Target, UPF0102 protein DEO39_01935 from a Clostridiales bacterium: MTRNQDIGKHSEEYVAQYLERRGARILARNYSVHNVGEIDIICVYKEKILVIEVKSRDFRTRYGTPEESVTKSKQQKIMRTMLDYCRENDIRLECVSYYVAGVIHDEAGRILNVQFTSFI

Starting design, an 86-residue minibinder: GEDALDKALKEDEKRMEQIREIAKKYPGDTNLLIAIRIVLHAASNGDFEFNSDEFKNDEVFEKFASALKELGYKEIYEELMKARKQ

Here is the predicted structure of the unmutated complex.
């Protein structure tokens, strides 16, 4: 496992635990539909269905909103993947909210903060 | 302060209500819903670049334009009409 893979896995786990500490229930992690796409986290929070895309960045190299890193093509893939999940679980697609969880690290890889930004 | 997730949900409330209203007007049209959500979010960040492949179908285009006009997204509607002419 590479260092970048370790940072990404650590960030995703941090976000999952963050959500659970806030009372969210994790419905799925790394939900994947062959030839369509993948979703990092699907959860229920305050009776709302949330799709969470986890992005990691170093504090020094980039500081800003993470929605700039999710292209329109990626947005389509995420929504079409979620459409499949919705059909299987009787969820209305228009009731789903989409956020990037931006996980900010220091130079030692310690997590400093998490931010949530709408991206669809 | 306020929890970061709760703040994001609160800021998104009005937009989510509008999305649900569109879904009620065009029930079962998932392609339209996906296109509207992506474009509306991009426009809220000042991005009016439209992918012509998404709107090559005249029926999808007309529904989307009608929805924008009905919901009062005048600036986005006008930018969409400019993009279609080219």

The binder's first helix lies against target strand residues Tyr45, Leu50, Tyr99 and Phe116 and runs on to Glu94. Its second helix meets the target helix bearing Met79 and the tail at Ser118–Ile120.

Every structure and outcome here is computed, and none has been confirmed by experiment. Each variant substitutes binder residues in the template, the best design so far.

## Variant 1

Do L5M, D6I and D12H do anything to binding?

Prediction: Yes, they weaken it greatly. Binder Met5 no longer reaches target Leu50, and Ile6 cannot make aspartate's hydrogen bond to target Tyr45 or salt bridge to Lys46. His12 trades a hydrogen bond to target Tyr99 for bonds to the tail, which apparently do not compensate.

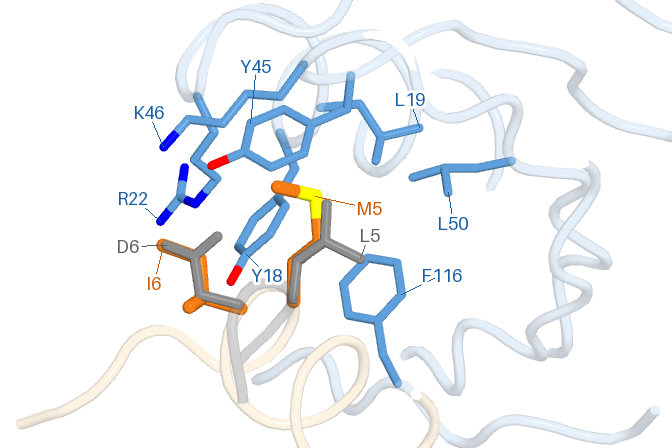
L5M and D6I near target Tyr45, Lys46 and Leu50, with old side chains gray, new ones orange and target residues blue. Only one of the repeated predictions is pictured each time, with dashes for its possible hydrogen bonds; the text goes by what most predictions agree on, which may be fewer bonds.

## Variant 2

Does the variant with L5E and E49L gain or lose affinity?

Prediction: It loses affinity. Binder Glu5 bonds to target Tyr18, Tyr45 and Arg22 but leaves Leu50, suggesting that a charge suits this hydrophobic patch poorly. Leu49, in a binder loop, keeps the backbone hydrogen bond to target Lys72.

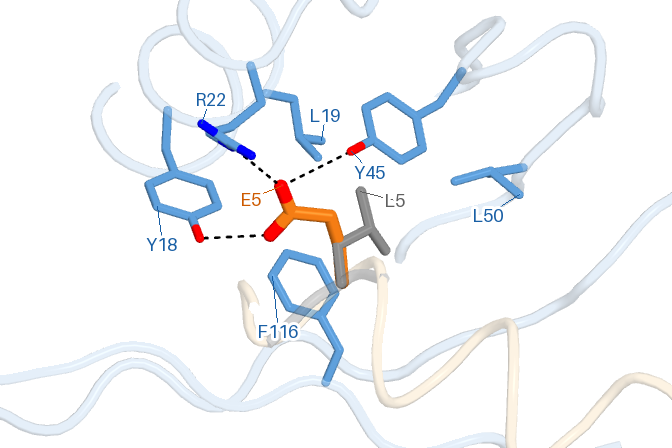
L5E among target Tyr18, Arg22, Tyr45 and Leu50.

## Variant 3

Are L33K and E54K deleterious to binding?

Prediction: Yes, they are. In the binder's second helix, Lys33 gains a salt bridge to target Glu94 but gives up packing against Leu93. In the third helix, Lys54 loses glutamate's hydrogen bond to target Gln76. Either could be responsible.

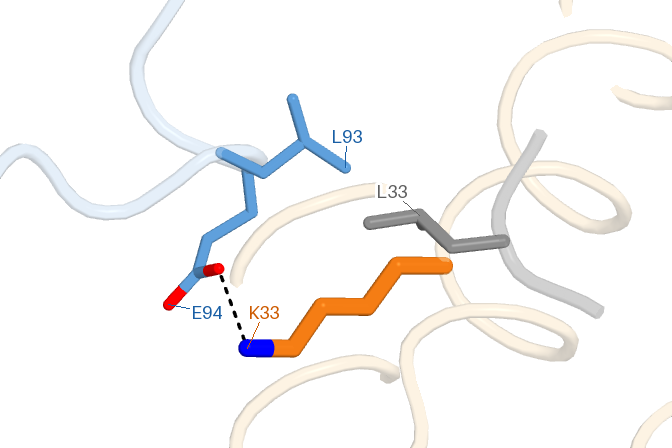
L33K beside target Leu93 and Glu94.

## Variant 4

What happens to affinity with H41E, N51E and E54L?

Prediction: Affinity falls. Binder Glu41 still rests on target Phe119 and Ile120, but bonds to the Ser118 side chain instead of its backbone. Nonpolar Leu54 cannot hydrogen-bond to target Gln76. Binder position 51 has no lasting contact either way.

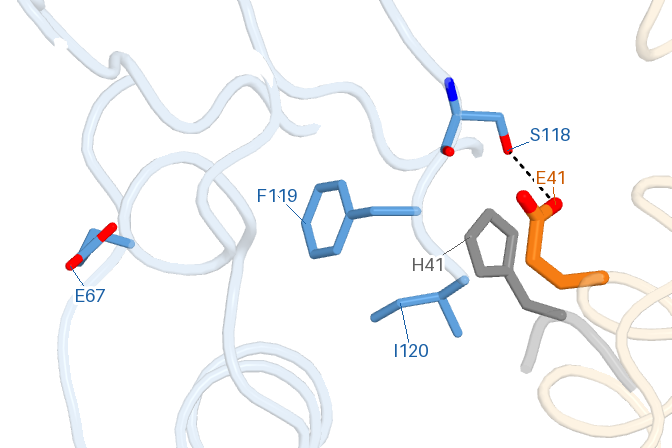
H41E beside target Ser118, Phe119 and Ile120.

## Variant 5

Do D6E, I34L and R37K affect binding at all?

Prediction: Yes, they weaken it. Binder Glu6 preserves aspartate's contacts, while Leu34 holds target Met79 and shifts from Arg80 to Leu83. Lys37 keeps arginine's hydrogen bond to the target Val96 backbone but loses its packing on Met79, Tyr98 and Ile120. Positive charge alone may not replace arginine's broad, flat tip.

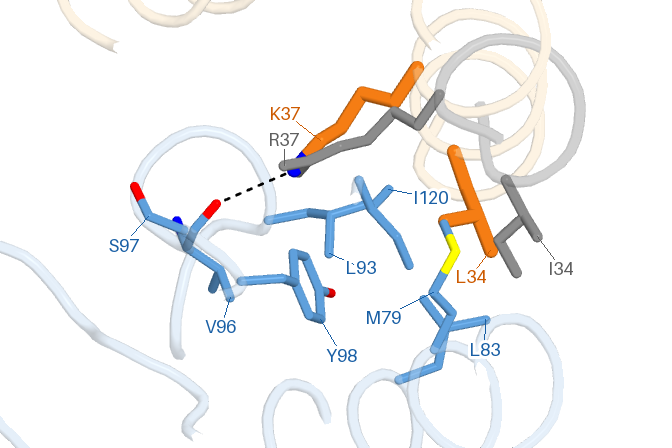
R37K and I34L near target Met79, Leu83, Val96 and Tyr98.

## Variant 6

Is affinity gained or lost with D12E, L33V and R37N?

Prediction: Much is lost. The short binder Asn37 touches target Met79 and Ile120 but reaches neither Tyr98 nor the Val96 backbone, a likely cost. Glu12 moves its hydrogen bond from target Tyr99 to Ser118, and Val33 retains leucine's partners.

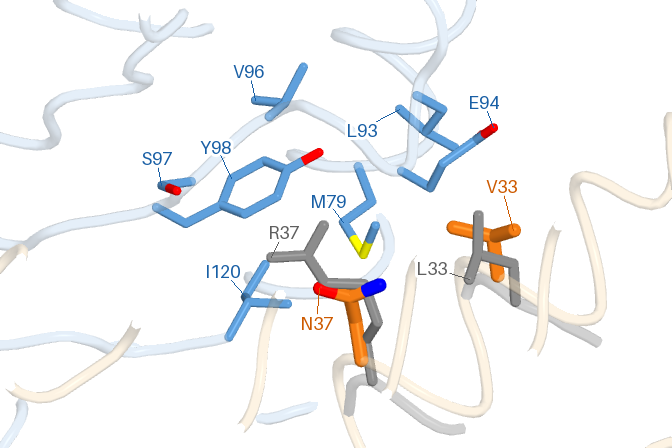
R37N and L33V near target Met79, Leu93, Val96 and Tyr98.

## Variant 7

Do A23R and H41Q harm binding?

Prediction: Yes, severely. Binder Arg23 adds a salt bridge to target Glu94, while binder Arg20 loses contact with that residue. Gln41 keeps histidine's packing but makes no hydrogen bond to the target's tail, which may explain part of the drop.

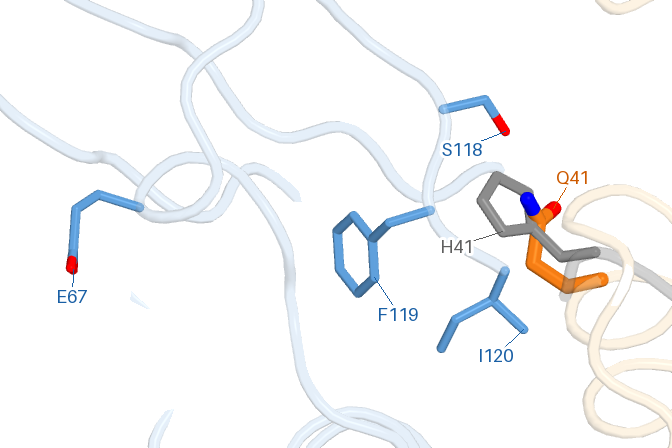
H41Q beside target Ser118, Phe119 and Ile120.

## Variant 8

How does affinity respond to L5E, A23I and L33M?

Prediction: It falls sharply. Binder Glu5 again pairs with target Arg22 and leaves Leu50, while Met33 preserves leucine's contacts. Ile23 only grazes target Glu94, and binder Ile19 and Arg20 lose it, so both ends of the first helix may be poorly seated.

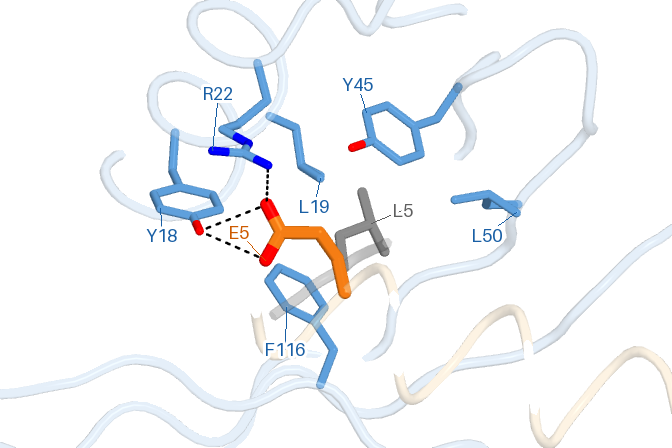
L5E near target Arg22, Leu50 and Phe116.

## Variant 9

Do L33R, R37K and I38A make any difference to binding?

Prediction: Yes, they weaken it greatly. Binder Arg33 pairs with target Glu94 but sits near the like-charged Arg92. Lys37 loses target Met79 and Ile120. Small Ala38 touches Met79 but abandons isoleucine's packing along target Lys72, Gln75 and Gln76.

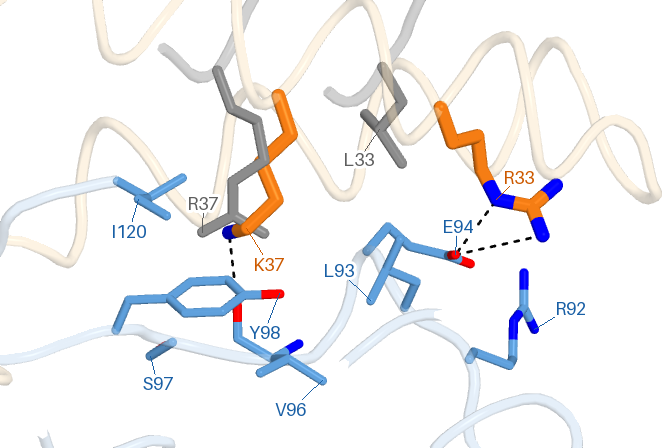
R37K and L33R near target Arg92, Glu94 and Tyr98.

## Variant 10

Does the variant with L5E, I19H and A23K gain or lose affinity?

Prediction: It loses a great deal. The modelled complex is too uncertain for contacts to explain why. All three substitutions put polar side chains at nonpolar first-helix positions that touch the target in the template.

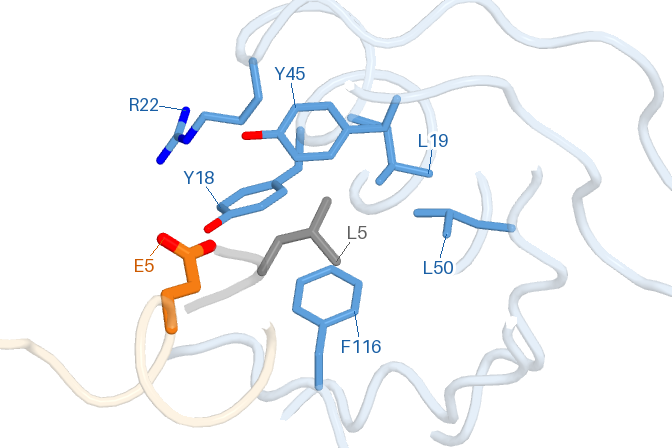
L5E, with the variant overlaid on the template's pose, near target Tyr45, Leu50 and Phe116.

## Variant 11

Are A8Y, I19V and E49I deleterious to binding?

Prediction: Yes, strongly. Binder Tyr8 adds hydrogen bonds to target Tyr99 and Phe116, but those from binder Asp12 to Tyr99 and binder Arg15 to target Ser118 disappear. The bulky ring may displace the helix. Val19 still touches target Glu94, and Ile49 packs against target Lys72 without glutamate's backbone bond.

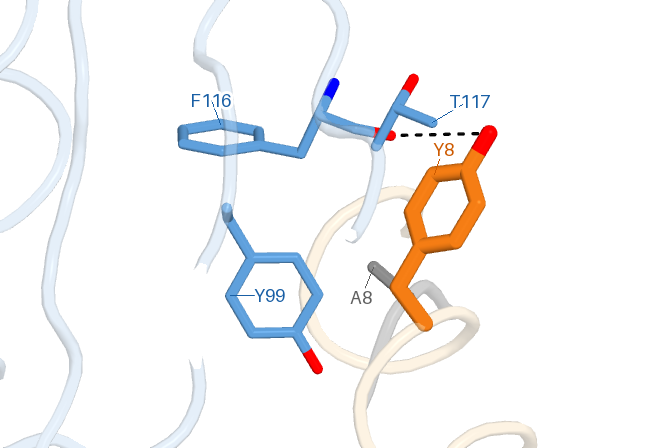
A8Y beside target Tyr99, Phe116 and Thr117.

## Variant 12

What happens to affinity with L5K, A8V and N45D?

Prediction: Affinity falls steeply. Binder Lys5 forfeits all of leucine's packing, probably a major cost. Val8 touches target Phe116, but binder Asp12 and Arg15 again lose their bonds to target Tyr99 and Ser118. Binder Asp45 loses only a faint contact with target Glu67.

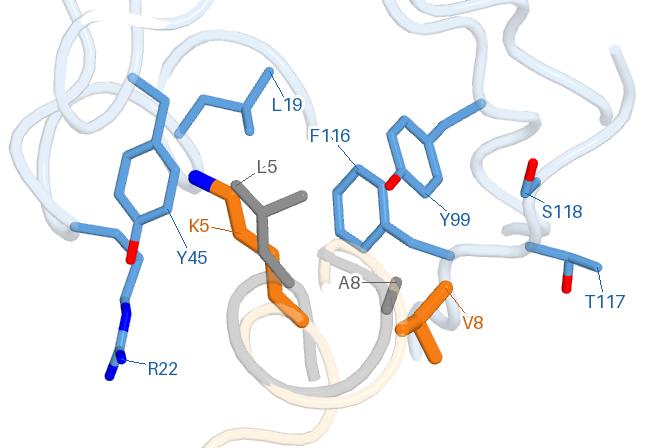
L5K and A8V near target Tyr45, Tyr99 and Phe116.

## Variant 13

Do D6E, D12S and R37F do anything to binding?

Prediction: Yes, they weaken it greatly. Binder Glu6 and Ser12 preserve their predecessors' bonds, which points toward Phe37. Its ring packs against target Met79, Leu93 and Tyr98, but misses Ile120 and cannot donate a hydrogen bond to the Val96 backbone.

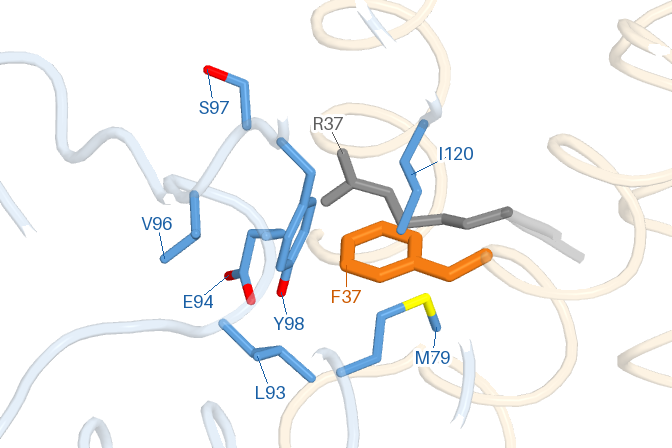
R37F among target Met79, Leu93, Val96 and Tyr98.

## Variant 14

Is affinity gained or lost with A4S and K56E?

Prediction: It is gained. Binder Ala4 only brushes the target, whereas Ser4 hydrogen-bonds to target Gln115 and the Phe116 backbone. A small hydroxyl seems well suited to this strand. Binder position 56 has no steady contact, so serine is the likelier cause, though neither substitution is tested alone. The bond from binder Glu54 to target Gln76 lapses. This variant becomes the template.

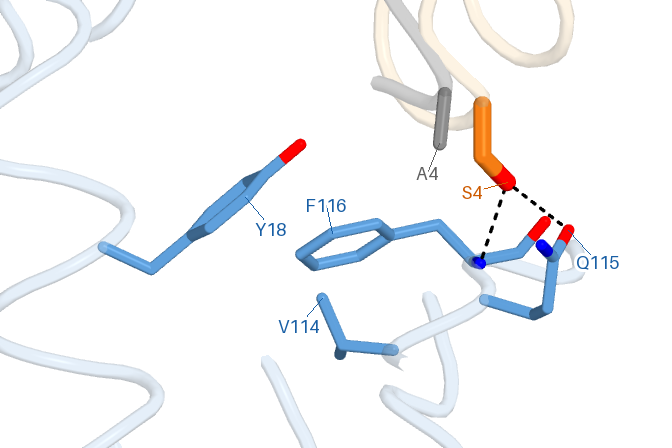
A4S beside target Gln115 and Phe116.

## Variant 15

Are A8Q, L33V and H41N deleterious to binding?

Prediction: No, together they are advantageous. Binder Gln8 keeps contact with target Tyr99, adds Thr117 and hydrogen-bonds to the Ser118 backbone. Asn41 gives up histidine's bond to that backbone for one to target Phe119. Val33 loses steady contact with the target. The two amides may grip the tail better, but the credit cannot be divided. This variant becomes the template.

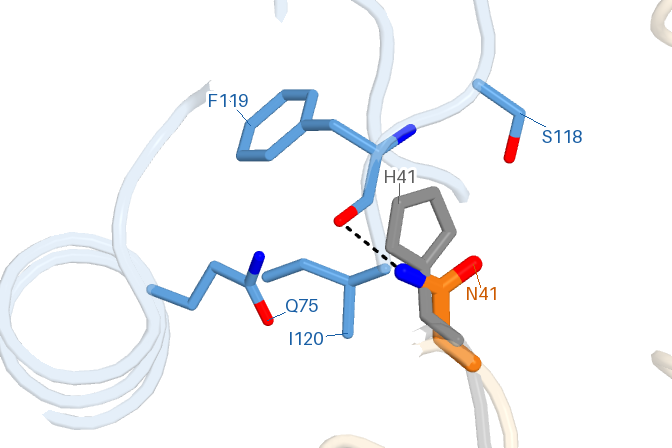
H41N beside target Ser118, Phe119 and Ile120.

## Variant 16

What happens to affinity with I19V, T30P and R37Q?

Prediction: Affinity falls sharply. Binder Val19 and Pro30 keep their contacts with target Glu94 and Leu83, respectively, although proline could disturb the second helix. Gln37, like asparagine earlier, misses target Tyr98 and the Val96 backbone.

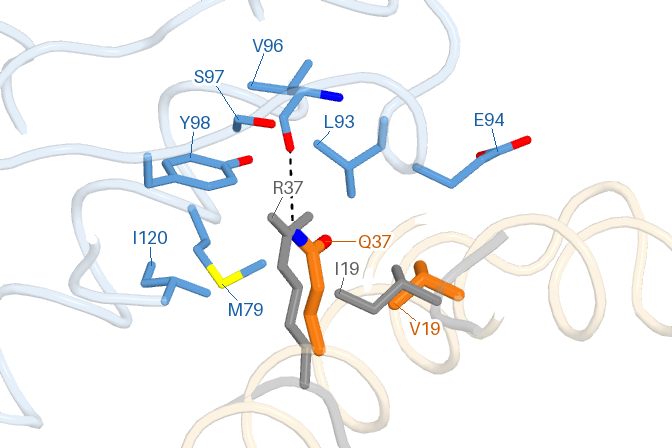
R37Q and I19V near target Met79, Glu94, Val96 and Tyr98.

## What this target favors

The best design is variant 15, which carries A4S, A8Q, L33V, H41N and K56E and has a confidently predicted interface.

Final sequence: GEDSLDKQLKEDEKRMEQIREIAKKYPGDTNLVIAIRIVLNAASNGDFEFNSDEFENDEVFEKFASALKELGYKEIYEELMKARKQ

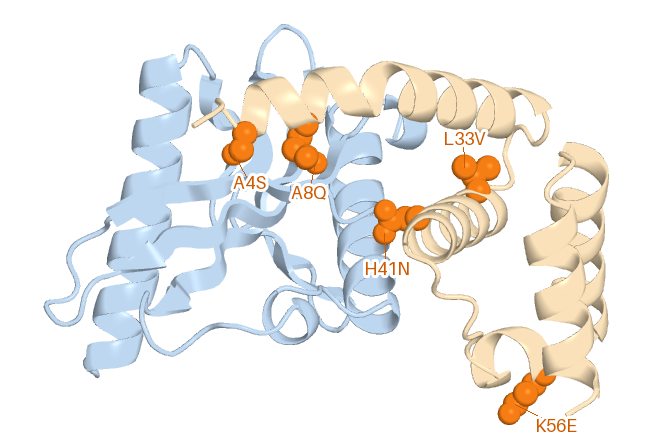
The final complex, with the target pale blue, the binder pale orange and side chains that differ from the start as orange spheres.

The predictions favor keeping two binder anchors. Leu5 supplies hydrophobic packing against target Tyr45, Leu50 and Phe116. Arg37 both packs against target Met79, Tyr98 and Ile120 and bonds to the Val96 backbone. Every variant replacing either fares worse, though always alongside other substitutions.

Around these, the best design keeps an acid at binder position 6 for target Tyr45 and Lys46, Asp12 for target Tyr99, Arg15 for the tail, and isoleucines at 34 and 38 against the target's Met79 helix. The predicted gains come with neutral polar side chains that reach the backbone of the target's last strand and tail: Ser4, Gln8 and Asn41.

The predictions discourage charge at binder position 5, tyrosine or valine at 8, and glutamate or glutamine at 41. They also give no support to adding positive residues at 23 or 33, since every variant with such a new salt bridge to target Glu94 fares worse.